The target is an XRE family transcriptional regulator from Paenibacillus.

Target sequence: MNKVNKYRFYESIGLRELRRSRGLSVEAAALLIGIKEDQLCRYEENPSDTPVSLALRIASVLNCDYDLITFAEK

Starting minibinder: SSKEEKVIEVLRFIFKKVAKAFDIPSRVIQAAIELLKKEGEIPPLVDVIEDDDEDEEEVIRKILKALGNYTFKEFGEFLKKVAKALQ

Modelled complex:
């Protein structure tokens, strides 16, 4: 259990969790990323609907290693 | 060419991220790149690189735009079709 839990925790973070870990409201994060709040909300609810090009910008804006962010469906 | 090698490296990077998101085996990535080569899709992507020393993020952005700027779901469907073709 510890090995699997560490692997899952270490390997990926969801978009909503990442935003919250940076202390950002949806409004603030959307402004920094350059999209509308409702777009960010939709991507947080359905990460696989995120354009790949936008995902790269999100990783840059939120200062997170791209390999650590999952855009898979919940 | 140096530009072609950059395009292929960027495609591998993009497909690796998509494959991870959908739990697709890494061997599918190579097959997808070979399919794009066979279908003649690499030269148009090489053409979007204007300067050999362009920033890596800018090159990735240009290639993604040329590919239609698809979502993770859409690229995932492509890789799944390639995976099915390998069976």
């Amino acid at each position: 259990m510890n090995k699997v839990n560490k692997y899952r925790f270490y390997e990926s973070i969801g978009l909503r969790e990442l935003r919250r870990s940076r202390g950002l409201s949806v409004e603030a994060a959307a402004l920094l990323i350059g999209i509308k709040e409702d777009q960010l909300c939709r991507y947080e609810e359905n990460p696989s609907d995120t354009p790949v090009s936008l995902a790269l910008r999100i990783a840059s804006v939120l200062n997170c290693d791209y390999d650590l962010i999952t855009f898979a469906e919940k | 060419s140096s530009k072609e090698e950059k395009v292929i490296e960027v495609l591998r990077f993009i497909f690796k991220k998509v494959a991870k998101a959908f739990d697709i085996p890494s061997r599918v990535i190579q097959a997808a790149i070979e399919l794009l080569k066979k279908e003649g899709e690499i030269p148009p992507l090489v053409d979007v690189i204007e300067d050999d020393d362009e920033d890596e993020e800018e090159v990735i952005r240009k290639i993604l735009k040329a590919l239609g700027n698809y979502t993770f779901k859409e690229f995932g469907e492509f890789l799944k079709k390639v995976a099915k073709a390998l069976q």

All structures and binding effects here are computed rather than measured, and they may be mistaken.

Q: After I60->Y, is the binder predicted to attach to the target better than before?

A: No, it is predicted to attach less well. I60, in the binder's fourth helix, rests against target L56, while the tyrosine variant cannot be placed reliably on the target. A large ring may fit here less easily than compact isoleucine. The starting design remains the template, the best design so far, on which the next variant is built.

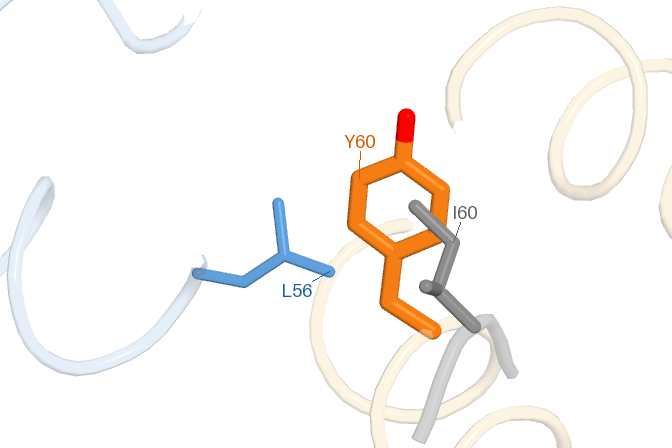
I60->Y beside target L56, with the old side chain in gray, the new one in orange and the target in blue. Each close-up shows one of several predicted models, with close polar atoms joined by dashes; the text goes by what most predictions agree on, which may be fewer bonds.

Q: What consequence is K73->Y predicted to have for binding?

A: Binding becomes much weaker in the model. K73, in the binder's fifth helix, lies against target S48, shares a backbone hydrogen bond with it, and forms salt bridges with target D49 and E73. Tyrosine leaves the binding position uncertain, probably because it offers those acidic residues no positive charge.

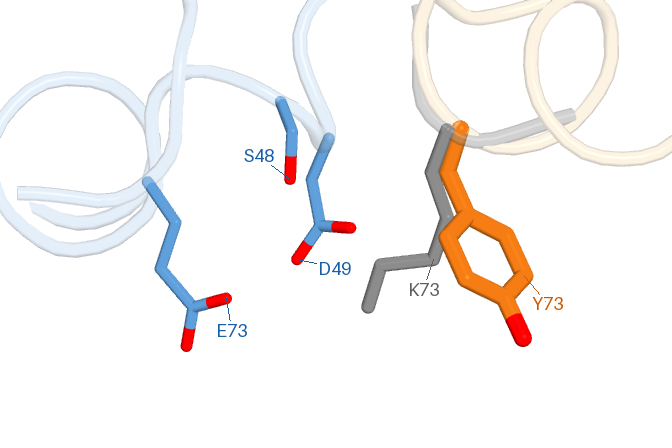
K73->Y with target S48, D49 and E73.

Q: What is the expected affinity change for the I14->R variant?

A: A large predicted decrease. I14, in the binder's first helix, only grazes target V52, yet with arginine no dependable complex emerges. A long, charged side chain may disturb the nonpolar surroundings or the binder's own packing.

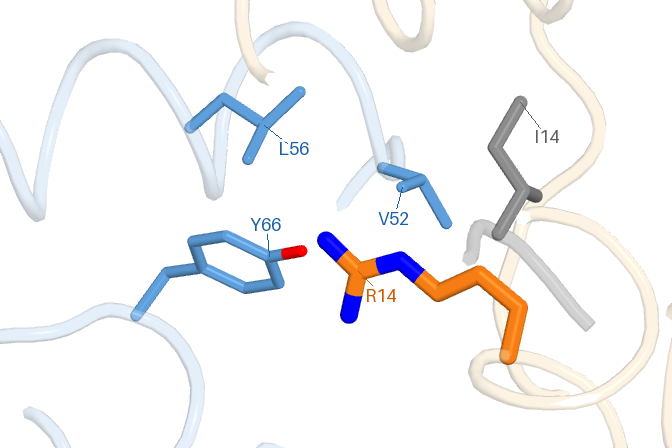
I14->R with target V52, L56 and Y66.

Q: How does K20->L change predicted binding?

A: It leaves predicted binding about as is. K20, also in the binder's first helix, hydrogen-bonds to the backbone of target D67, whereas leucine makes no lasting contact. That bond seems dispensable, but with nothing gained, the template keeps its lysine.

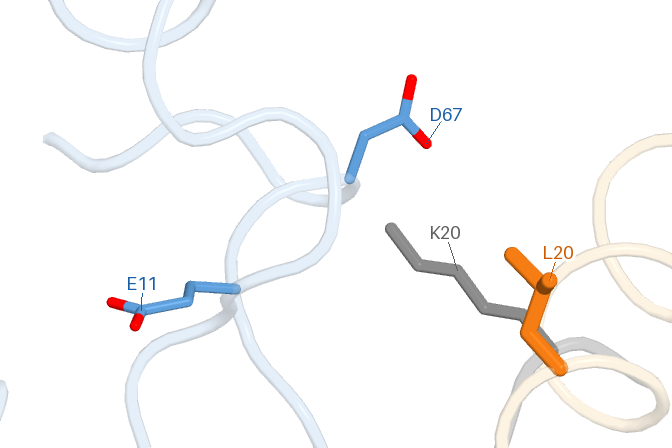
K20->L with target E11 and D67.

Q: In which direction is F72->D predicted to shift affinity?

A: Downward; predicted affinity drops sharply. F72, at the start of the binder's fifth helix, nestles among target S48, T50, V52, A55 and F71, and its backbone hydrogen-bonds to those of S48 and T50. The aspartate variant has no well-defined binding position. It likely trades a space-filling ring for a small charge that is costly to bury.

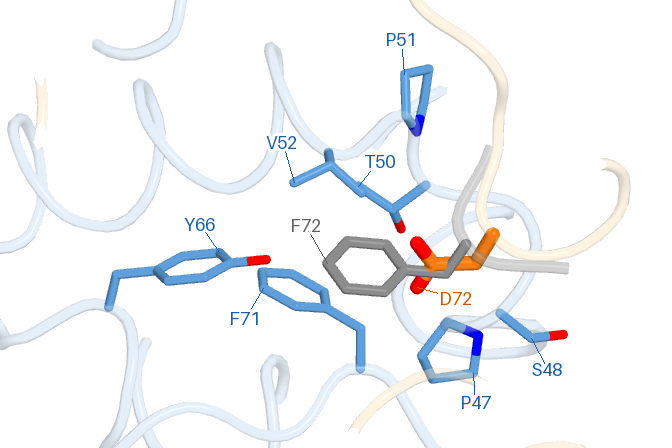
F72->D with target P47, S48, T50, P51, V52, Y66 and F71.

Q: After Y70->R, should we expect the binder to attach better?

A: Yes, it is expected to attach better. Position 70 sits in the loop before the binder's fifth helix, and both residues make the same backbone hydrogen bond with target V52. Binder G68 gains a backbone hydrogen bond to target S53, while binder K20 loses its bond to target D67. The benefit may be indirect, through the loop's shape. This variant becomes the template.

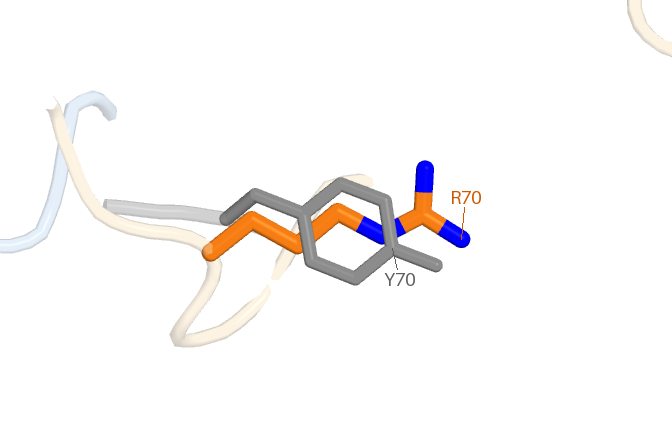
Y70->R, with no target residue near enough to be drawn.

Q: What does T71->Q do to modelled binding?

A: Modelled binding becomes much weaker. T71, in the same binder loop, lies against target D49 and T50, but with glutamine the binder's placement is unreliable. Short, branched threonine may suit this close approach better than a long, flexible side chain.

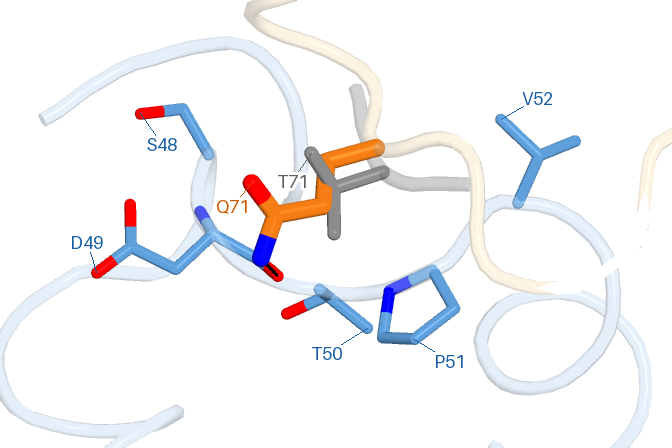
T71->Q with target S48, D49, T50, P51 and V52.

Q: What affinity change is expected for the S26->E variant?

A: A predicted increase. Neither serine nor glutamate at this spot in the binder's second helix touches the target consistently. Elsewhere, binder K17 loses a hydrogen bond to the backbone of target D67, so the contacts do not explain the gain. E26 joins R70 in the template.

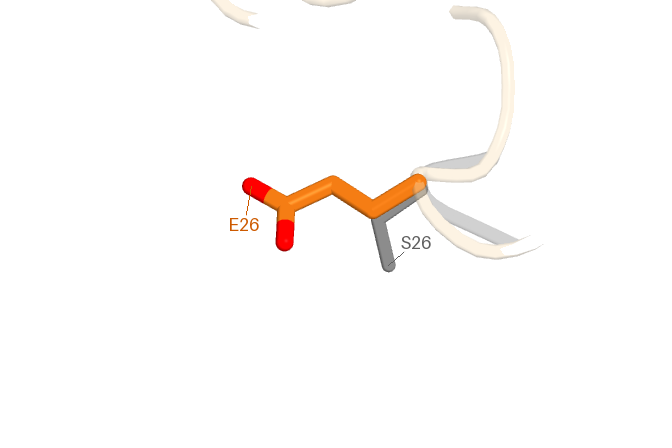
S26->E, with no target residue within drawing range.

Q: Briefly, how is F13->N predicted to change binding?

A: It erodes predicted binding. F13, in the binder's first helix, presses against target L56 and Y66, and asparagine keeps neither contact. A small polar side chain is probably a poor cover for this hydrophobic patch.

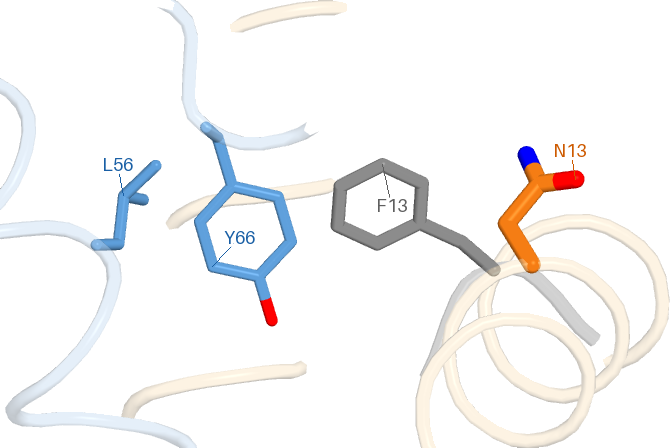
F13->N with target L56 and Y66.

Q: Which way is K73->T predicted to move affinity?

A: Downward, and predicted affinity falls a long way. In this template, binder K73 retains its contacts with target S48 and its salt bridge to target D49. Threonine, like tyrosine, gives no trustworthy complex. With both a small and a large neutral residue faring badly, lysine's charge and reach seem to matter.

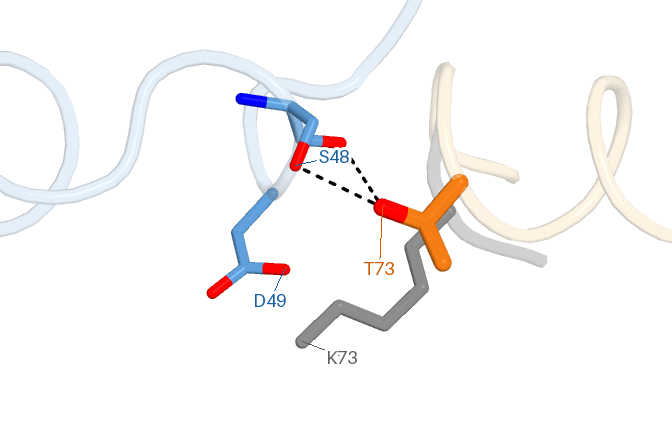
K73->T with target S48 and D49.

Q: Does the binder attach better in the model after R70->P?

A: Yes, it is modelled to attach better. The backbone hydrogen bond to target V52 survives. Binder N69 now bonds to target S53 in place of binder G68, binder T71 reaches target P51, and binder K17 regains its bond to the target's D67 backbone, although binder L64 slips off target L56. Proline restricts the backbone and may hold the loop in a shape suited to binding. P70 replaces R70 in the template.

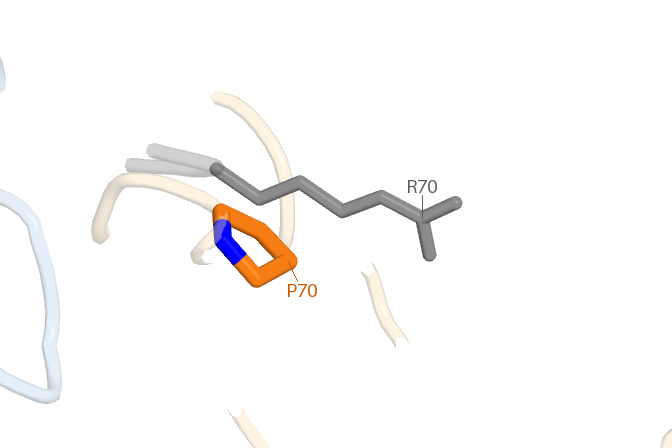
R70->P, with no target residue close enough to show.

Q: What is the predicted consequence of I60->E for binding?

A: Predicted binding becomes much weaker. Binder I60 now only brushes target L56. Glutamate leans on that leucine more fully, while binder F13 loses its hold on it. More contact need not help: here it puts a charge against a hydrophobic side chain, which is probably unfavorable.

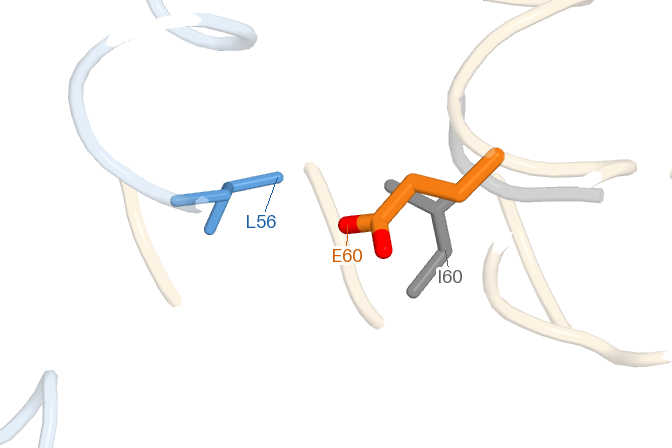
I60->E beside target L56.

Q: How is affinity expected to change in the L64->I variant?

A: A large decrease is predicted. L64, in the binder's fourth helix, fits against target V52 and S53, and the isoleucine variant finds no reliable position. The two residues are equally large and similarly nonpolar, so shape is the likely issue, since isoleucine branches closer to the backbone.

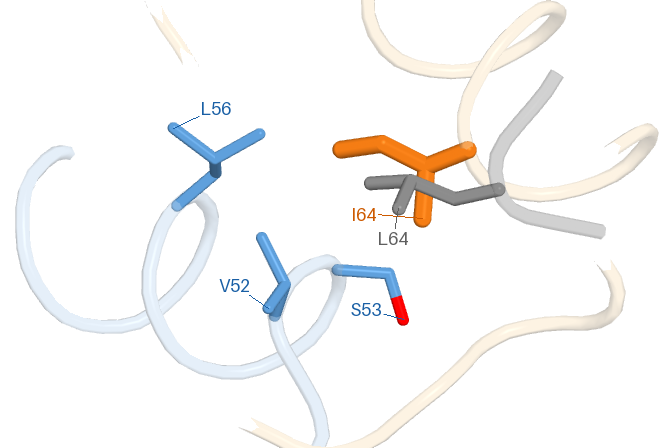
L64->I with target V52, S53 and L56.

Q: In short, what does P70->Q do to predicted binding?

A: It severely erodes predicted binding. The backbone hydrogen bond with target V52 persists, and target L56 gains contact with binder L64 while losing binder F13. Losing proline's rigidity may contribute, but arginine is flexible too and improved on tyrosine, so the explanation is incomplete.

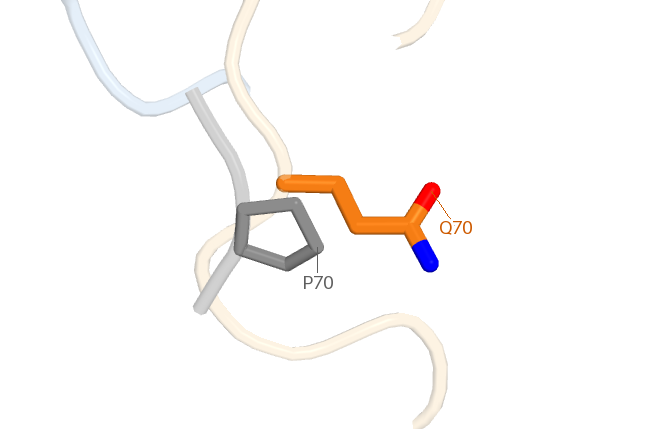
P70->Q, with no target residue near enough to appear.

Q: In which direction is F13->Y expected to shift affinity?

A: Downward; computed affinity drops steeply. Binder F13 covers target L56 and Y66, whereas tyrosine merely skims L56. Binder K17 loses its hydrogen bonds to the backbones of target Y66, D67 and I69. A new salt bridge from K17 to D67 and a contact between binder F72 and target Y66 apparently cannot compensate. The added hydroxyl may be hard to accommodate, shifting the first helix.

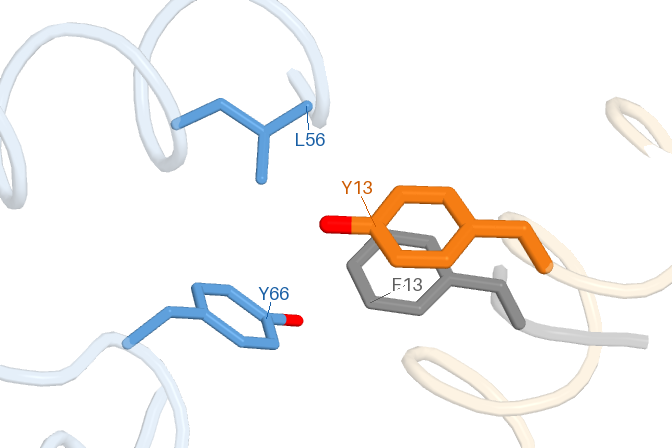
F13->Y with target L56 and Y66.

Q: After A21->D, is the binder predicted to attach better than before?

A: Yes, it is predicted to attach far better. A21, in the binder's first helix, touches target A72. Aspartate instead rests on target T70 and hydrogen-bonds to the backbone of target F71. Binder K20 takes over from K17 in bonding to the target's D67 backbone, and binder F72 reaches target Y66. The carboxylate probably helps by accepting a hydrogen bond from the target loop, which alanine's methyl group cannot do. D21 is carried forward.

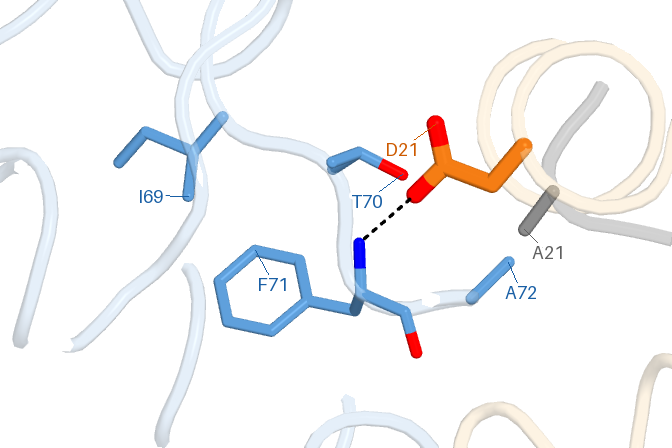
A21->D with target I69, T70, F71 and A72.

The best design overall carries A21->D/S26->E/Y70->P. It is predicted to bind far better than the starting design, with a confidently modelled interface.

Final sequence: SSKEEKVIEVLRFIFKKVAKDFDIPERVIQAAIELLKKEGEIPPLVDVIEDDDEDEEEVIRKILKALGNPTFKEFGEFLKKVAKALQ

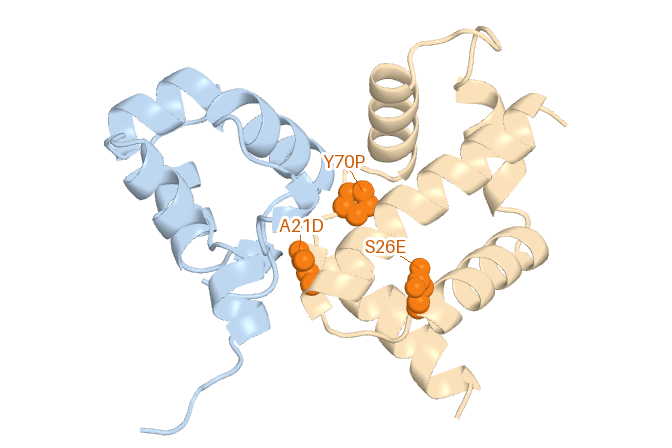
The whole final complex, with the target in pale blue, the binder in pale orange and the side chains that differ from the start as orange spheres.

For this target, the predictions favor a closely fitted hydrophobic center. The binder's F72 sits among target V52, A55, Y66 and F71, its F13 covers target L56 and Y66, and its L64 and F75 meet target V52. Isoleucine is preferred at binder positions 14 and 60, despite little direct contact.

Around that center, the predictions favor polar groups with specific partners: binder K73 for the target's acidic D49, binder K17 for the backbones of target Y66 and I69, and binder D21 for the backbone of target F71. In the binder's loop, N69 bonds to target S53, proline does best of the residues tried at 70, and compact T71 follows target D49 to P51. Binder E26 is favored for unclear reasons, while K20 appears replaceable.

The models argue against charges at binder positions 14, 60 and 72, neutral replacements for K73, asparagine at 13, tyrosine at 60, and glutamine at 70 or 71. Even the conservative-looking substitutions F13->Y and L64->I carry large predicted costs.